# Nanobody variants against TnpV

The target was the TnpV protein from Bacillota.

Target sequence: MENWKKLQKMYEEKTLLNHLKEIQNQAVDFIKREKVKMMKAQGLTEKIMRENPEEYQGQMNNLMATVKKMAIKEYVEA

Starting nanobody (VHH), numbered sequentially along the chain: EVQLVESGGGLVQPGGSLTLSCAASGFTFSLGLMAWYRQAPGKKRELVAGITLGGATRYMDSVKGRFTISRDNAKNSVYLQMNSLRAEDTAVYYCATYIPGSPDTDPVWGQGTLVTVSS

The two are predicted to dock like this:
Amino acid sequence: MENWKKLQKMYEEKTLLNHLKEIQNQAVDFIKREKVKMMKAQGLTEKIMRENPEEYQGQMNNLMATVKKMAIKEYVEA
Amino acid sequence: EVQLVESGGGLVQPGGSLTLSCAASGFTFSLGLMAWYRQAPGKKRELVAGITLGGATRYMDSVKGRFTISRDNAKNSVYLQMNSLRAEDTAVYYCATYIPGSPDTDPVWGQGTLVTVSS
Repeated sequence: MENWKKLQKMYEEKTLLNHLKEIQNQAVDFIKREKVKMMKAQGLTEKIMRENPEEYQGQMNNLMATVKKMAIKEYVEA
Repeated sequence: EVQLVESGGGLVQPGGSLTLSCAASGFTFSLGLMAWYRQAPGKKRELVAGITLGGATRYMDSVKGRFTISRDNAKNSVYLQMNSLRAEDTAVYYCATYIPGSPDTDPVWGQGTLVTVSS
């Protein structure tokens, strides 16, 4: 068994995984921030959730679809 | 709750091809970082390939050019297309997802699907 090749593979794996995690985390953080901004801009509140949960769910679904699309455009490697 | 179920493993000759599938079960789309790992007998589980929610992909050098990871968000599924299979690709293949904000230790694993490459 070649120890230096084993170490190189372990480094490759860690580097690759860390890079993927960073891209993923940046996209998730973007989604969290944009979700809050859009909820405020659209007036989507806890009161609506309590008083009209179906309307809240519909608006939230549309908001999340928009935010996810924005995140994909911002953080996908070319 | 996220559950991952792999399928598509089997016995194949060297040079052959297989497509592995991983179905995420649950109420919502998987937004996690998805990966395929493999574990050969007597060896550590090792990373094969990964894909982000947006489709960015990375491959270990040992499989680059032969394996392709992909995802289908409509089906909550991740795939591994394996071409030009070699005896050293024999392993149990695991689908994995990483939960954001968790310690960098343990993804959620599937049960695994066995791929055997033999003459």

All structures and binding outcomes below were predicted by computation, and none was measured.

## Leu33 to Ser and Thr105 to Asp

The first candidate combined Leu33 to Ser in CDR1 with Thr105 to Asp in CDR3, and computed binding went up. Leu33 had rested against target Leu20, Lys21 and Gln24; the smaller serine kept the Leu20 contact and hydrogen-bonded to that residue's backbone. Asp105 formed a salt bridge with target Lys21, where threonine had lacked a steady partner. The pose also shifted, so neither mutation could be credited alone. Both were carried forward.

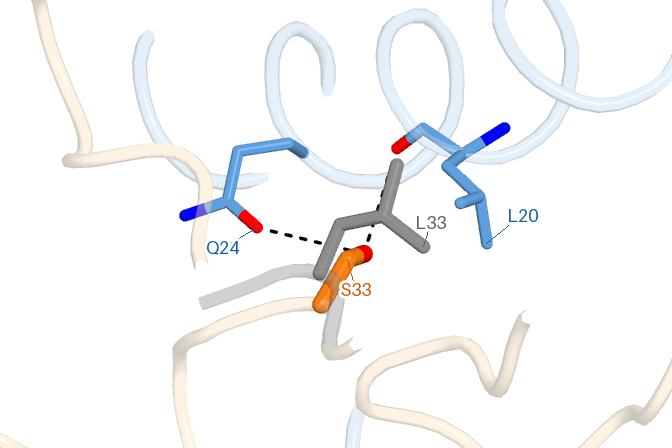
Leu33 to Ser beside target Leu20 and Gln24, with the old binder laid onto the new pose (old side chain gray, new orange, target residues blue). Dashes in these pictures mark polar contacts in a single prediction; a bond that most other predictions lack is treated as absent in the text.

## Ala56 to Tyr

Ala56 to Tyr in CDR2 made the nanobody far less likely to bind, by the model. Alanine had only grazed target His19, and the tyrosine variant could not be placed reliably, perhaps because the ring lacked room. Ala56 stayed.

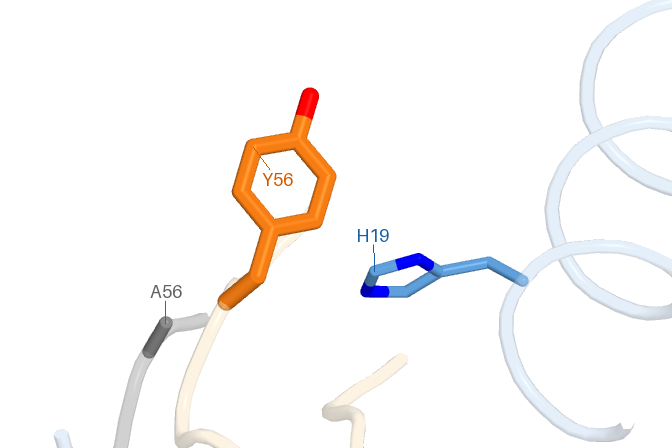
Ala56 to Tyr, with target His19.

## Gly32 to Thr and Thr52 to Ile

Together, Gly32 to Thr in CDR1 and Thr52 to Ile in CDR2 were predicted to stabilize the complex. Thr32 settled against target Gln24, which glycine had hardly reached. Ile52 kept the contact with target Ile23 and exchanged His19 and Leu20 for Ala78. Added nonpolar surface at either position may have helped. This candidate became the best design so far.

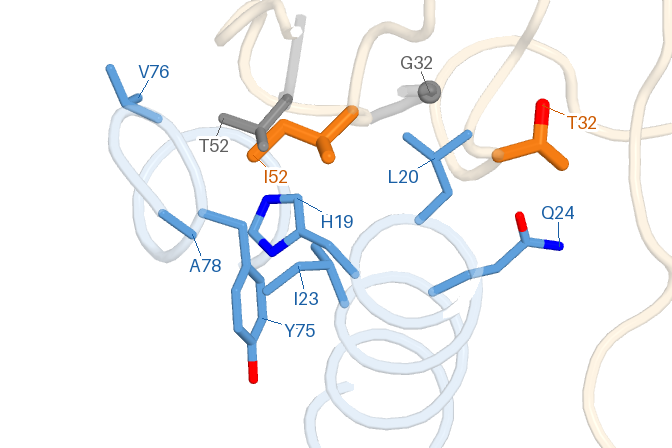
Thr52 to Ile and Gly32 to Thr, with target residues including Ile23, Gln24 and Ala78.

## Leu53 to Pro and Ala56 to Gly

With Leu53 to Pro and Ala56 to Gly, both in CDR2, computed binding was essentially unchanged. Position 53 moved from target Ala27 and Tyr75 to Ile23, while Gly56 lost alanine's faint contact with the target's C-terminal tail. Gains and losses elsewhere may have balanced out. Neither mutation was kept.

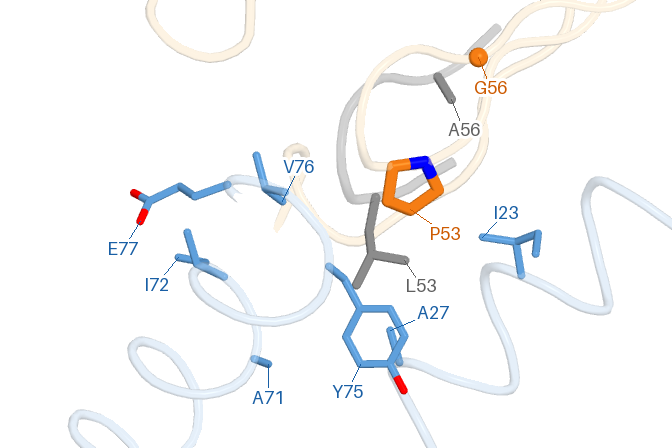
Leu53 to Pro and Ala56 to Gly, with target residues including Ile23, Ala27 and Tyr75.

## Gly54 to Trp

The predicted effect of Gly54 to Trp in CDR2 was strongly negative. Glycine had made a backbone-to-backbone hydrogen bond with target Tyr75, whereas tryptophan left the model without a dependable arrangement. Such a close approach between backbones probably left little space for an indole ring. Gly54 was retained.

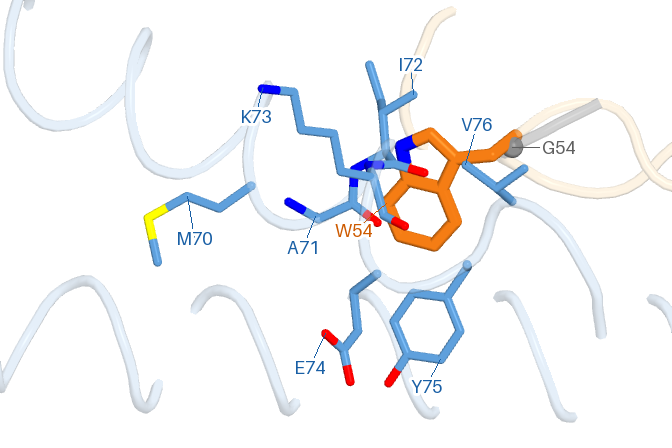
Gly54 to Trp laid onto the earlier pose, with target Met70 through Val76.

## Ser33 to Arg

Computed binding went down with Ser33 to Arg. Serine had touched target Leu20 and hydrogen-bonded to its backbone. Arginine lay against target Lys21 and Gln24 instead, and the pose shifted, costing binder Leu31 its contacts with target Ile31 and Lys68. The long, charged side chain seemed a poorer fit against this helix, and Ser33 stayed.

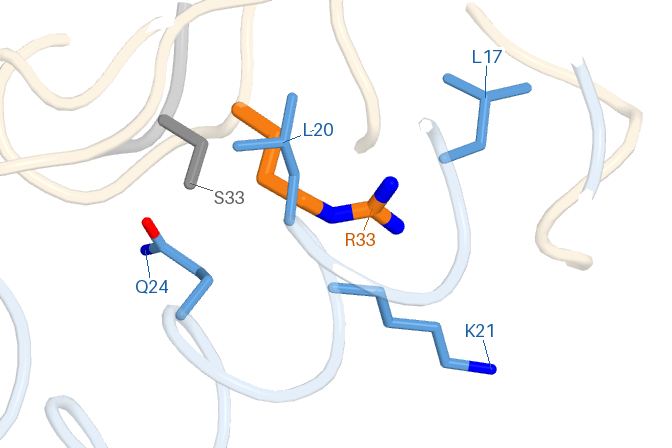
Ser33 to Arg, with target Leu17, Leu20, Lys21 and Gln24.

## Leu31 to Val

The candidate carrying Leu31 to Val in CDR1 was more likely to bind, by the model. Valine preserved the contacts with target Ile31 and Lys68 and added a backbone hydrogen bond to Gln24. Binder Thr28 also reached target Lys68, although binder Ser33 lost its hold on target Leu20. The shorter side chain may have let this part of CDR1 sit closer. Val31 was carried forward.

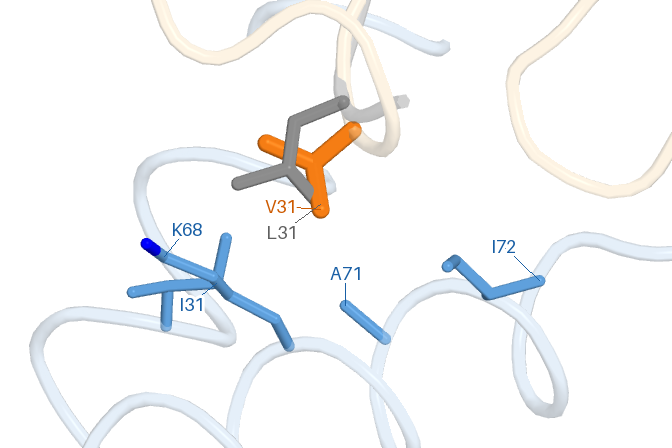
Leu31 to Val, with target Ile31, Lys68, Ala71 and Ile72.

## Ile52 to Val

Ile52 to Val had a positive predicted effect. Both side chains leaned on target Ile23, and the backbone hydrogen bonds from binder Gly54 and Ala56 to target Tyr75 and Val76 disappeared, so the contacts did not explain the gain. This candidate became the best design so far.

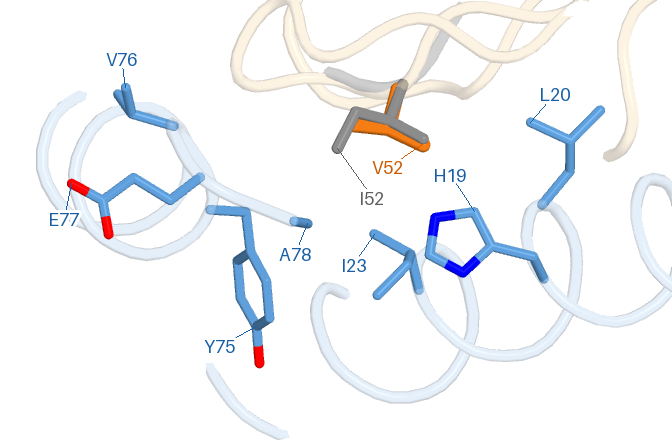
Ile52 to Val, with target residues including Ile23, Tyr75 and Val76.

## Ile51 to Tyr

Ile51 to Tyr in CDR2 was predicted to destabilize the complex severely. Isoleucine had only brushed target Leu20, yet no trustworthy placement emerged with tyrosine. With so little direct contact at stake, the larger ring may have disturbed the nanobody's own packing beneath the loop. Ile51 was kept.

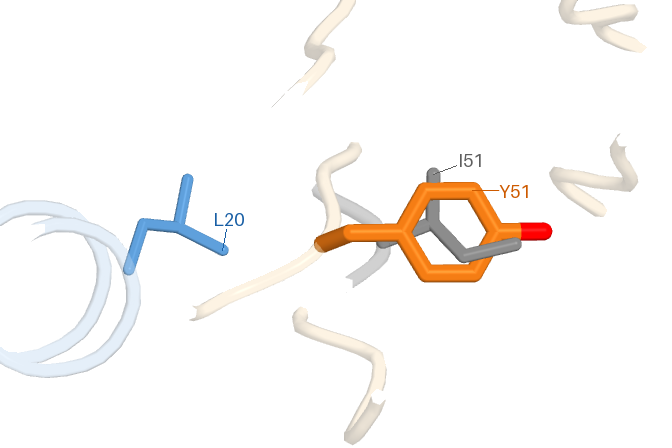
Ile51 to Tyr laid onto the earlier pose, with target Leu20.

## Val31 to Leu

On changing Val31 to Leu, computed binding went down. Leucine kept valine's contacts and added target Ile72, but binder Thr28 lost target Lys68. This mirrored the earlier swap and suggested that the seating of the loop mattered more than extra reach. Val31 remained.

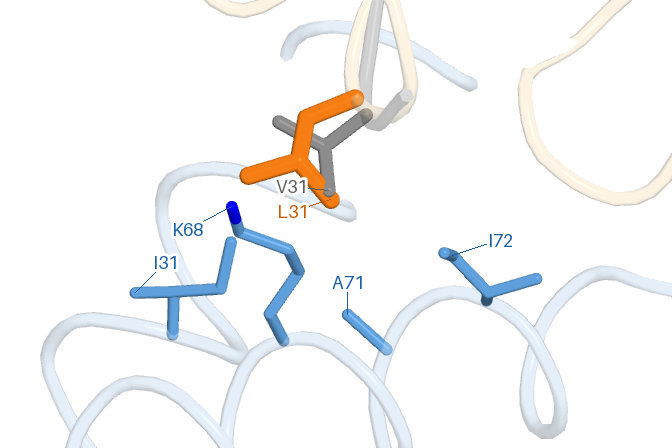
Val31 to Leu, with target Ile31, Lys68, Ala71 and Ile72.

## Ala56 to Val

By the model, Ala56 to Val left the nanobody much less likely to bind. Alanine had sat against target Ala78, and valine touched Glu77 as well. The contacts alone did not account for the drop, though the tyrosine result also pointed to a size limit here. The mutation was dropped.

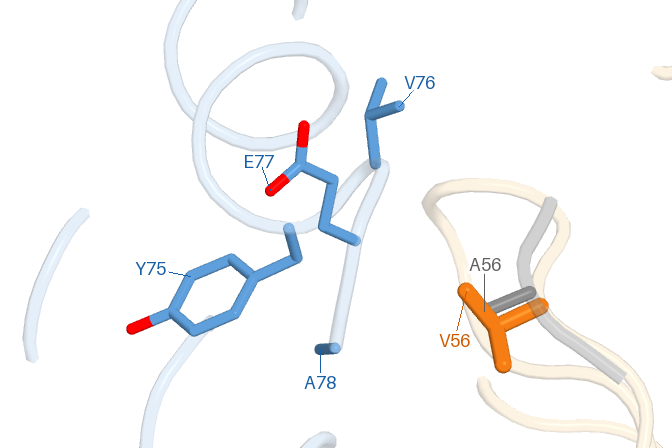
Ala56 to Val, with target Tyr75, Val76, Glu77 and Ala78.

## Ser33 to Glu and Arg58 to Tyr

Pairing Ser33 to Glu in CDR1 with Arg58 to Tyr in CDR2 had a strongly negative predicted effect. Ser33 had hydrogen-bonded to the target's Leu20 backbone, and Arg58 to target His19 and the Ala78 backbone. The new complex could not be modelled with confidence. Either mutation could have been responsible, and neither was kept.

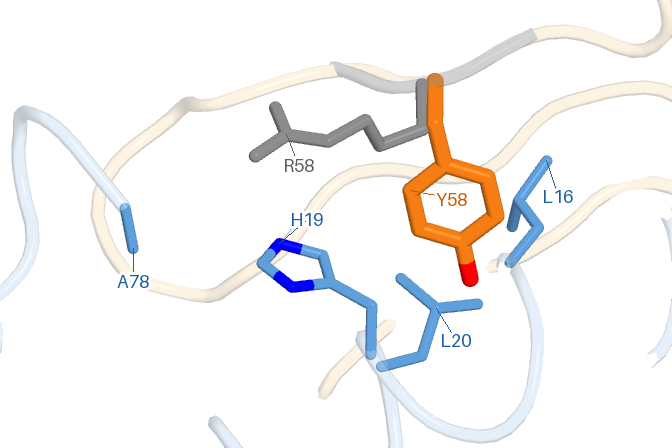
Arg58 to Tyr laid onto the earlier pose, with target Leu16, His19, Leu20 and Ala78.

## Asp105 to Thr

Asp105 to Thr left computed binding about level with the best design so far. The salt bridge to target Lys21 gave way to a backbone hydrogen bond with the same residue. The charge therefore seemed dispensable, hinting that Ser33 had mattered more in the first candidate, although the background had since changed. Asp105 stayed.

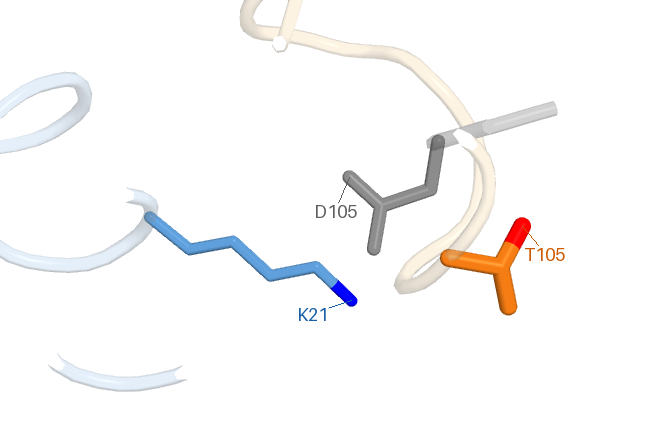
Asp105 to Thr, with target Lys21.

## Arg58 to Leu

Computed binding fell sharply with Arg58 to Leu. Leucine still lay against target Leu16 and His19 and added Leu20, but it could not replace arginine's hydrogen bonds to His19 and the Ala78 backbone. That polar link between the target's helix and tail appeared to be worth more than added hydrophobic contact. Arg58 was retained.

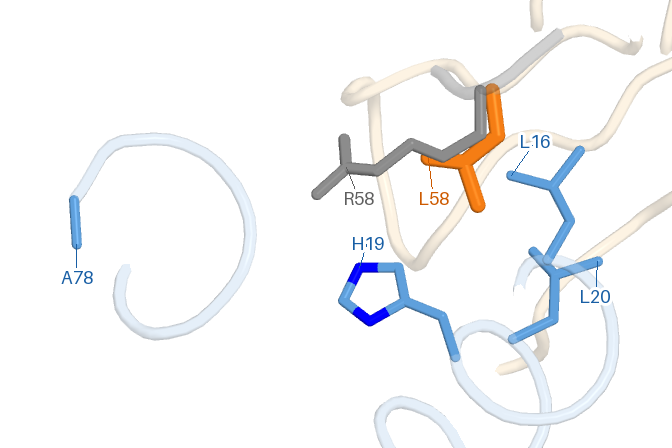
Arg58 to Leu, with target Leu16, His19, Leu20 and Ala78.

## Thr32 to Asn

The predicted effect of Thr32 to Asn was roughly neutral. Both small polar side chains rested on target Gln24. A backbone hydrogen bond to that glutamine was lost at binder Val31 and gained at binder Tyr98, plausibly an even trade. Thr32 was kept.

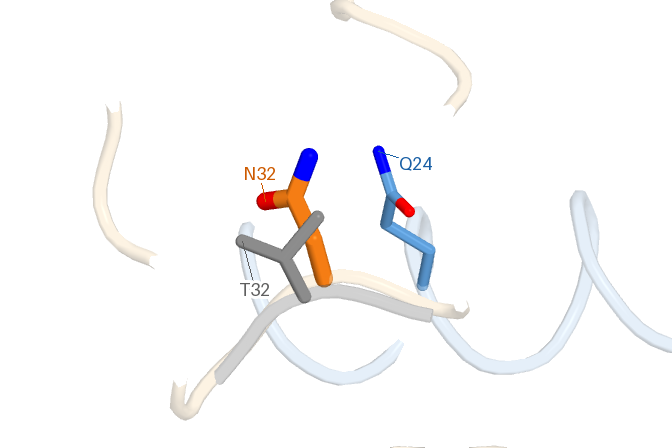
Thr32 to Asn, with target Gln24.

## Val52 to Ser and Gly54 to Val

Val52 to Ser combined with Gly54 to Val was predicted to destabilize the complex greatly. Val52 had contacted target Ile23, and Gly54 had skimmed target Ile72, Tyr75 and Val76; the variant found no convincing position on the target. Lost hydrophobic contact at 52 and crowding at 54 were both plausible causes, but could not be separated. Neither mutation was adopted.

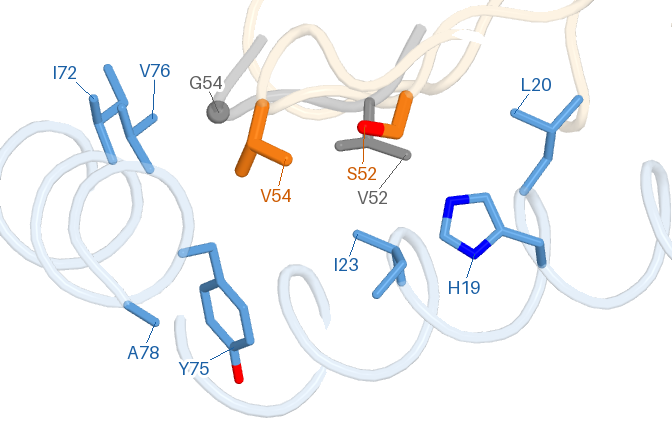
Val52 to Ser and Gly54 to Val, with target residues including Ile23, Ile72, Tyr75 and Val76.

## The overall best design

The best design was the candidate that introduced Ile52 to Val. Relative to the start it carried Leu31 to Val, Gly32 to Thr, Leu33 to Ser, Thr52 to Val and Thr105 to Asp. By the model it was far more likely to bind than the starting nanobody, and its interface was predicted with confidence.

Final sequence: EVQLVESGGGLVQPGGSLTLSCAASGFTFSVTSMAWYRQAPGKKRELVAGIVLGGATRYMDSVKGRFTISRDNAKNSVYLQMNSLRAEDTAVYYCATYIPGSPDDDPVWGQGTLVTVSS

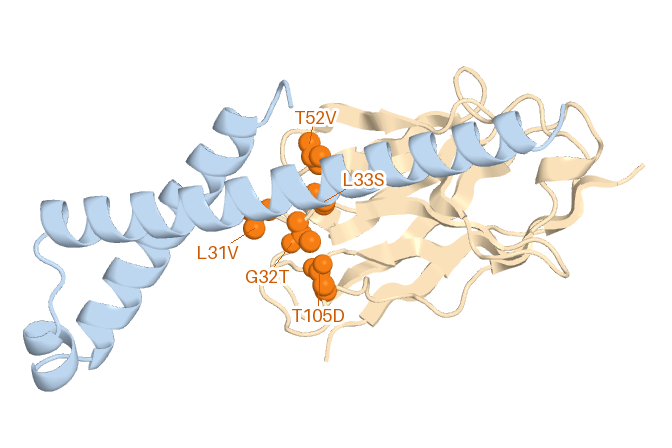
The whole final complex, with the target pale blue, the binder pale orange and the side chains that differ from the start as orange spheres.

## What the predictions favored against TnpV

In CDR1, the predictions favored compact side chains: valine over leucine at 31, against target Ile31 and Lys68, and serine at 33, hydrogen-bonded to the target's Leu20 backbone. Threonine and asparagine served about equally at 32, beside target Gln24.

In CDR2, they favored valine at 52 against target Ile23, glycine at 54 and alanine at 56 near the target's C-terminal end, and arginine at 58 linking target His19 and Ala78. In CDR3, position 105 could meet target Lys21 with either aspartate or threonine. Framework Glu46, Leu47, Met60 and Asp61 covered the target's helical face from Lys9 to Leu17, but were never varied.

The predictions argued against larger side chains at 54 and 56, tyrosine at 51, arginine at 33, and trading the hydrogen bonds of Arg58 for hydrophobic contact alone.